Designing a minibinder against endoribonuclease YbeY

The target is endoribonuclease YbeY from Paracoccaceae.

Target sequence: MSLSFEFVIEDNRWDAQNLAEIGARVGTSLSAHLIFPEDASAVVMACGDEEIAQLNKDFRSKLQPTNVLSWPSTDLVSDVAGQVPTLAFDPELGDIAMSFETCTGEAEAAGIAIADHVTHLLIHASLHLLGYDHIKDMDAELMEEIEIDVLAKLGISNPYDIHDETQ

Starting binder sequence: SKRSIMRSVIRFLMELRKYLFENGVFDDEDELSDFIRSLFKYFYRLLFGGDDDDDLDEFFYDY

This is the structural model for those sequences.
Amino acid sequence: MSLSFEFVIEDNRWDAQNLAEIGARVGTSLSAHLIFPEDASAVVMACGDEEIAQLNKDFRSKLQPTNVLSWPSTDLVSDVAGQVPTLAFDPELGDIAMSFETCTGEAEAAGIAIADHVTHLLIHASLHLLGYDHIKDMDAELMEEIEIDVLAKLGISNPYDIHDETQ
Amino acid sequence: SKRSIMRSVIRFLMELRKYLFENGVFDDEDELSDFIRSLFKYFYRLLFGGDDDDDLDEFFYDY
């Protein structure tokens, strides 16, 4: 009943970040908040800016790296703004790529622990695999509410609350 | 499903890119990227039909 992550380390700078522990905590917390098929899993490519920019260039015709990319195996998105996605039936949820330079640079610029930022991004990307998005305001509010609640249970402050993070 | 097959295609093309680069098949990384993108577009049309030459990033979410 718990979501698990299979990490594929393409950039060895990630070795210091204990991704297995982060993934286990995220999977447990998400599984307490949402419904998953038995043996649900996602594959995470832990890479750098070069690899993630190549994905953007090759598959999205974009030239810049990004912090995280995800591509779900099933289209679970609801056609109705603010409506929860269709429940996943396929245990293979999809794939995530995370860039070391962009993720750690963002954490440093925001003055937050790298592990907390990575935890948030992994939650965010996982919600995309489940059909959540943030194009429309109502969808964004739903997705962010889940992120805030899951992060709070992990002892991580609300990433969308600028006032709290400046203290 | 067609989306699950495309996910597998993306994974395959990522490994193919790595192989071609490591073996020096392309001298120019832009040519390598163009080749990989052309294969991705070919499989997309094969599975979903149509003639969409635009951005195919519907399979991806960024932050």
């Amino acid at each position: 009943m718990s979501l698990s992550f299979e990490f594929v380390i393409e950039d060895n700078r990630w070795d210091a970040q204990n991704l297995a522990e982060i993934g286990a905590r995220v999977g447990t917390s998400l599984s307490a908040h949402l419904i998953f098929p038995e043996d649900a899993s996602a594959v995470v490519m832990a890479c750098g800016d070069e690899e993630i920019a190549q994905l953007n260039k090759d598959f999205r015709s974009k030239l810049q790296p990004t912090n995280v990319l995800s591509w779900p195996s099933t289209d679970l998105v609801s056609d109705v703004a603010g409506q929860v996605p269709t429940l996943a039936f396929d245990p293979e949820l999809g794939d995530i790529a995370m860039s070391f330079e962009t993720c750690t640079g963002e954490a440093e610029a925001a003055g937050i622990a790298i592990a907390d930022h990575v935890t948030h991004l992994l939650i965010h990307a996982s919600l995309h695999l489940l059909g959540y998005d943030h194009i429309k305001d109502m969808d964004a509010e739903l997705m962010e509410e889940i992120e805030i609640d899951v992060l709070a249970k992990l002892g991580i402050s609300n990433p969308y609350d600028i006032h709290d993070e400046t203290q | 499903s067609k989306r699950s097959i495309m996910r597998s295609v993306i994974r395959f093309l990522m490994e193919l890119r790595k192989y071609l680069f490591e073996n020096g098949v392309f001298d120019d990384e832009d040519e390598l990227s163009d080749f990989i993108r052309s294969l991705f577009k070919y499989f997309y049309r094969l599975l979903f039909g149509g003639d969409d030459d635009d951005d195919l990033d519907e399979f991806f979410y960024d932050y």

Every structure and binding outcome here is computed, and none is measured.

1. Could you assess whether R17->Q with I36->R makes a better or worse predicted binder? A worse one, so the start remains the parent sequence. In binder helix 1, Q17 loses arginine's salt bridge to target D58. R36 bridges to D58 from helix 2 instead, apparently without making up the loss, and binder M14 stops packing against target F59.

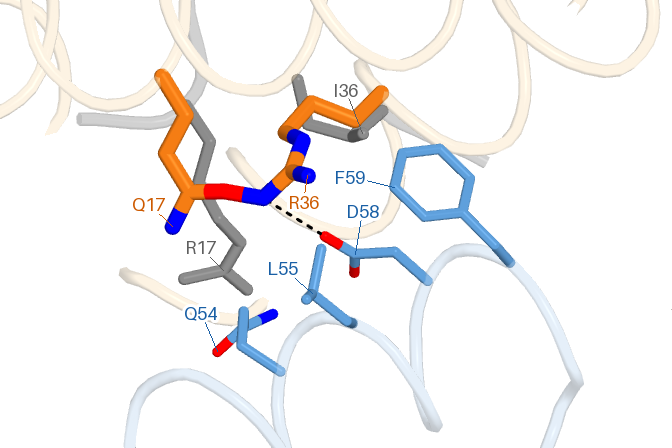
I36->R and R17->Q are shown with old side chains gray, new ones orange, and target Q54, L55, D58 and F59 blue. Dashes in these pictures mark polar contacts in a single prediction; some don't hold up in repeat predictions, and the text doesn't count them.

2. Does predicted binding get worse or better with R17->V and Y63->W? Far worse. The parent's terminal Y63 rests against target V68, H120, L121 and H124 and hydrogen-bonds to Y160. The variant cannot be placed reliably, so no new contacts explain the decline.

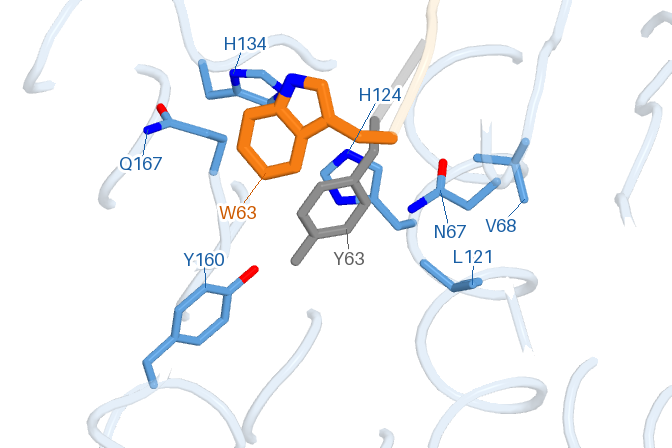
Y63->W is shown with target V68, L121, H124 and Y160.

3. Should S1->N, R3->Y and F59->L be expected to weaken binding? No, predicted binding improves, and this becomes the parent sequence. Binder N1 gains a hydrogen bond to the target's S73 backbone, while Y3 keeps packing against T74 and D75 but loses arginine's bond to P72. In binder helix 3, L59 only grazes the target, as phenylalanine did. This trial alone cannot assign credit.

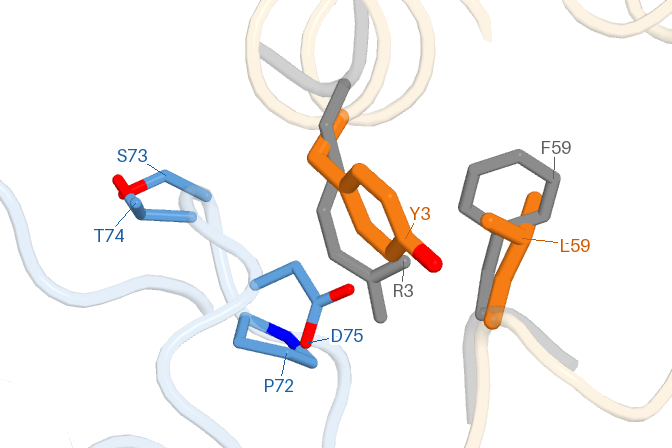
R3->Y and F59->L are shown with target P72, S73, T74 and D75.

4. Is the variant with R7->D, R17->L and E29->K predicted to be an improvement? No, it is a large step backward. Binder position 7 trades salt bridges with target E92 and D95 for a negative charge beside D95, which probably repels it. L17 also loses the bridge to target D58, although K29 gains one to E50.

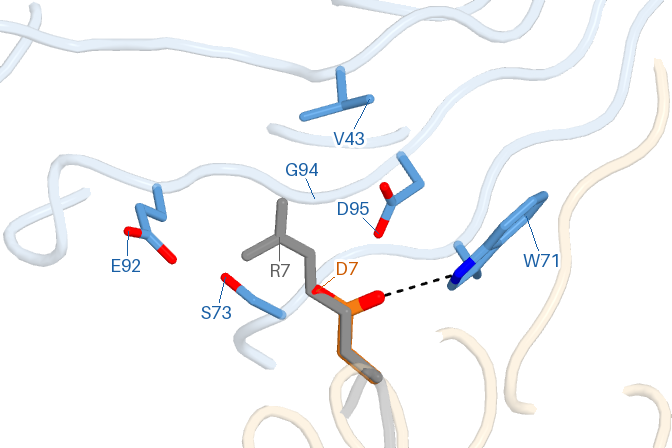
R7->D is shown with target W71, E92 and D95.

5. Do F21->K and E58->K make a better or worse predicted binder? A better one, and both are carried forward. Binder K21 only brushes target E50, position 58 still has no lasting contact, and binder R7 regains packing against target W71. Added positive charge may suit this acidic target, but the direct contacts explain little.

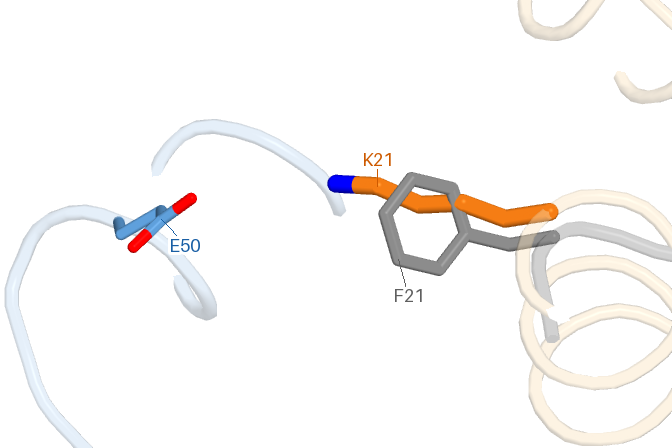
F21->K is shown with target E50.

6. Can you tell me whether modelled binding gets worse or better with S4->A and D55->E? Better, and both join the parent sequence. Binder A4 keeps serine's backbone hydrogen bond to target S73, which needs no hydroxyl, while position 55 stays out of steady contact. Binder N1 gains a bond to target T74, so the benefit may be indirect.

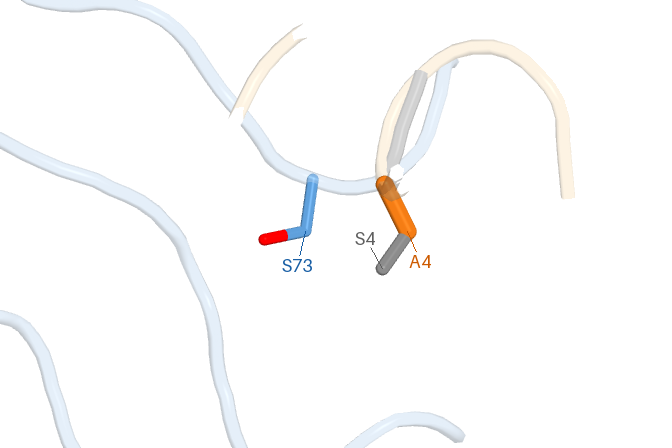
S4->A is shown with target S73.

7. Should the variant with N1->Y, Y3->N and R11->N bind worse than the parent sequence? Yes, far worse by prediction. Binder position 1 loses its hydrogen bonds to target S73 and T74, and the smaller N3 retains only T74 packing. N11 replaces a salt bridge to target D95 with hydrogen bonds to W71 and D95. These losses may add up.

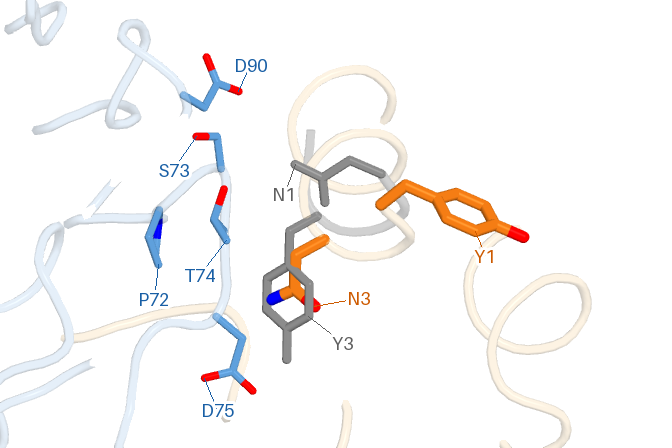
Y3->N and N1->Y are shown with target S73, T74 and D75.

8. Are R7->M and Y63->H predicted to improve on the parent sequence? No, the result is roughly equal, and neither is kept. Binder M7 loses arginine's salt bridges but still lies against target W71, S73, G94 and D95, suggesting that a long side chain's packing matters here. H63 stays against target L121 and H124, bonding to N67 instead of H134 and Y160.

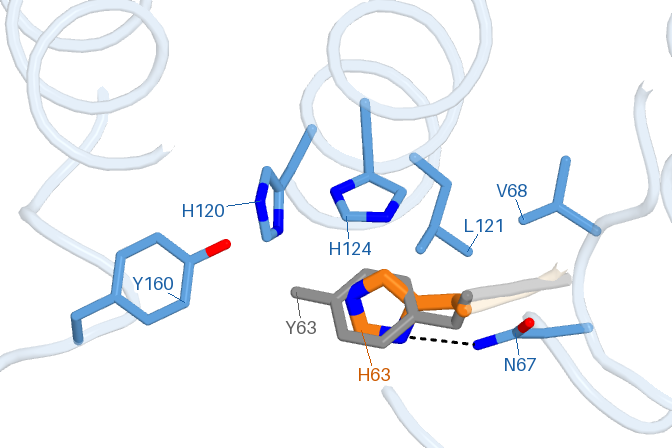
Y63->H is shown with target N67, L121, H124 and Y160.

9. Would L59->V with F60->I give a better or worse predicted binder? A far worse one. Binder I60 touches the same target residues as phenylalanine (F59, R60, L69 and W71) and adds a backbone bond to R60, while V59 remains peripheral. The contacts offer little explanation, though side chains branched near the backbone may fit poorly here.

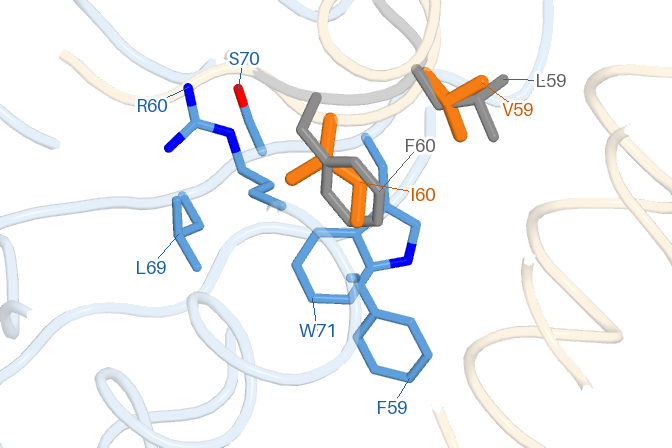
F60->I and L59->V are shown with target F59, R60, L69 and W71.

10. Does computed binding get worse or better with R17->H and D62->V? Most likely neither, so the parent sequence stays. Binder H17 replaces the salt bridge to target D58 with a hydrogen bond, which may suffice. V62 loses the bridge to target R60 but preserves the backbone bond to H128.

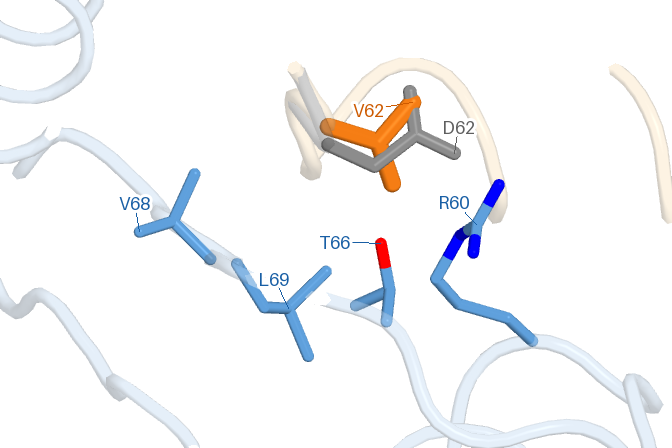
D62->V is shown with target R60, T66, V68 and L69.

11. Should we expect worse binding from I10->F, F60->V and D62->E? Yes, the prediction is far worse, with no dependable placement of the binder. In the parent, I10 and F60 both press against target F59 and W71. Enlarging one while shrinking the other may spoil that hydrophobic fit, though E62 could also contribute.

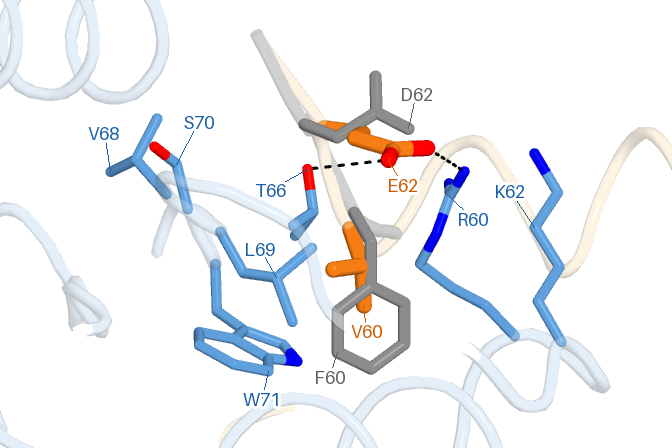
D62->E and F60->V are shown with target R60, K62, L69 and W71.

12. Is Y3->R with L59->F a predicted improvement? No, it is a major setback. Binder R3 regains its bond to the target's P72 backbone. Binder F59 now packs against target W71, while binder R7 loses that contact, so the larger ring may disturb packing around the tryptophan.

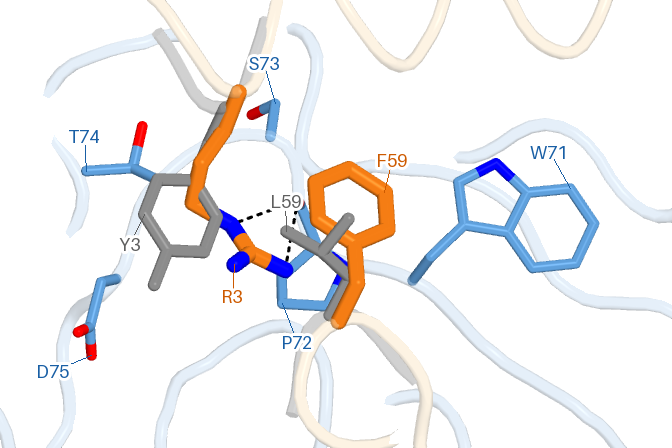
Y3->R and L59->F are shown with target W71, P72 and D75.

13. Do N1->D and E29->K make the predicted binder better or worse? Neither; it stays comparable, and they are set aside. Binder D1 loses the hydrogen bonds to target S73 and T74, suggesting that these are dispensable. Position 29 goes from grazing target Q54 to having no stable contact.

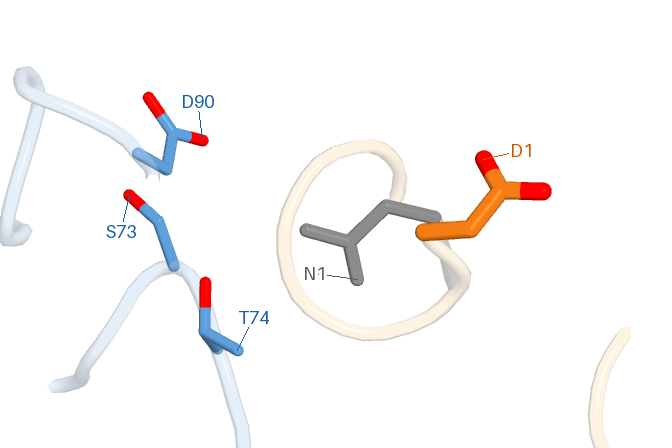
N1->D is shown with target S73, T74 and D90.

14. Which way does predicted binding move with R11->W and D62->Y? It gets worse. The new rings pack against the target but give up salt bridges to its D95 and R60. Backbone bonds from binder positions 62 and 63 to target H128 and H134 also vanish. Added bulk apparently does not repay these losses.

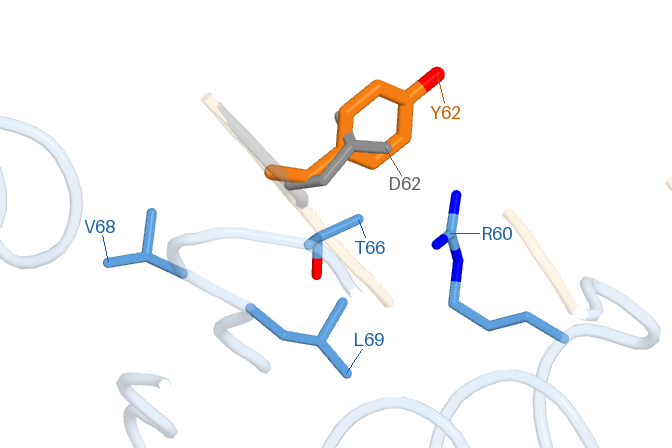
D62->Y is shown with target R60, T66, V68 and L69.

15. Should N1->S with Y3->R bind worse than the parent sequence? No, it is predicted to be about the same, and the parent stays. Binder S1 keeps the bond to target S73 but not T74, and R3 covers tyrosine's contacts plus target P72. This tolerance points to L59->F as the likelier problem in trial 12.

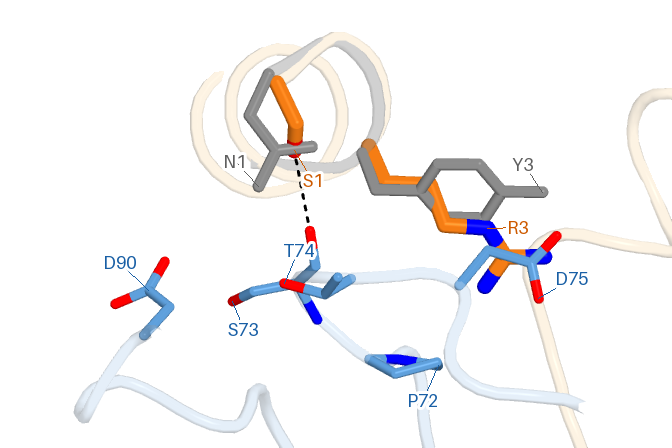
Y3->R and N1->S are shown with target P72, S73, T74 and D75.

16. Are M14->R, D53->E and L59->F predicted to be an improvement? No, they are a large step backward. Binder R14 brings charge against hydrophobic target M45, L55 and F59, and bridges to E10 as binder K18 loses that bridge. Position 53 still makes no steady contact. Binder F59 again gains target W71 as R7 loses it, so R14 cannot be singled out.

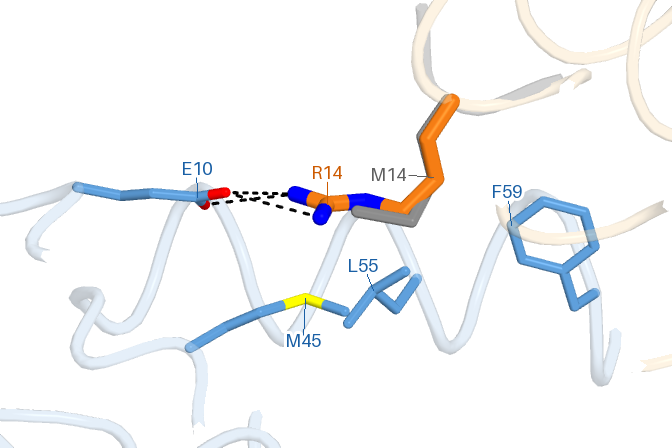
M14->R is shown with target E10, M45, L55 and F59.

17. Do Y3->R, A4->S and L59->F yield a better or worse predicted binder? A far worse one. Binder R3 still packs along target S73 to D75, and S4 keeps its backbone bond to S73. Binder F59 meets target W71 while R7 loses packing against W71 and D95, again suggesting that phenylalanine is the liability.

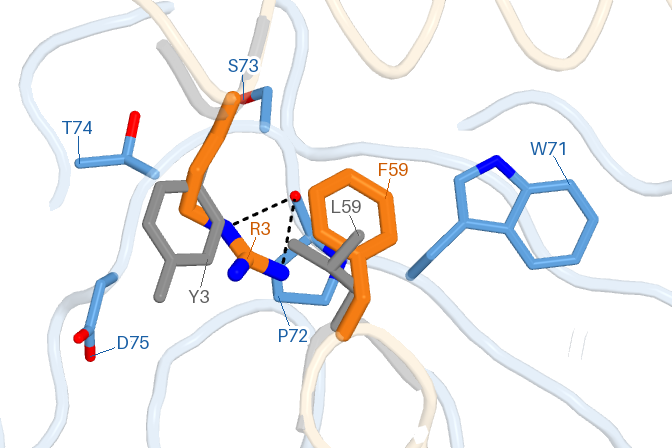
Y3->R and L59->F are shown with target W71, S73 and D75.

The best design comes from trial 6 and carries S1->N, R3->Y, S4->A, F21->K, D55->E, E58->K and F59->L. It is predicted to bind far better than the start, with a confidently modelled interface.

Final binder sequence: NKYAIMRSVIRFLMELRKYLKENGVFDDEDELSDFIRSLFKYFYRLLFGGDDDDELDKLFYDY

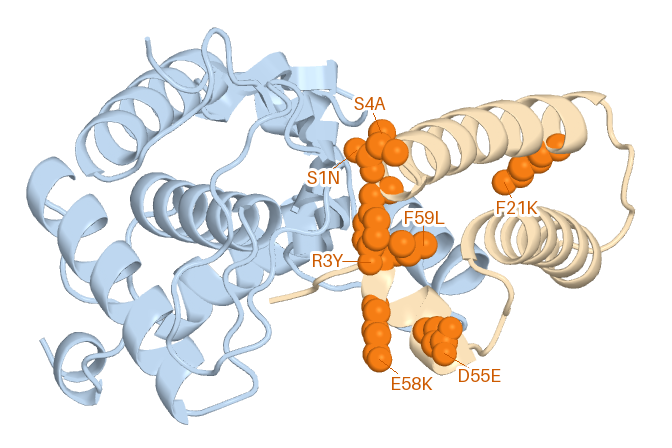
The final complex shows the target pale blue, the binder pale orange, and side chains that differ from the start as orange spheres.

The predictions favor a hydrophobic center, with binder I10, L13, M14, I36, F40 and F60 around target F59, and I10 and F60 also reaching W71. Around it, binder R7, R11, R17 and K18 meet target acids, while D30, D57 and D62 meet target K57 and R60. Backbone bonds join binder A4 and Y61 to target S73 and S70.

Some variation appears acceptable. Binder position 7 suits a long side chain (arginine or methionine), 17 one that bonds to target D58 (arginine or histidine), 62 a compact one (aspartate or valine), and 63 a single ring (tyrosine or histidine). Leucine is favored at binder position 59 despite its slight contact.

The predictions disfavor designs with an acid at binder position 7, charge at 14 or 36, phenylalanine or valine at 59, smaller branched residues at 60, or loss of R11. Because every replacement was tested alongside others, each of these preferences remains an inference.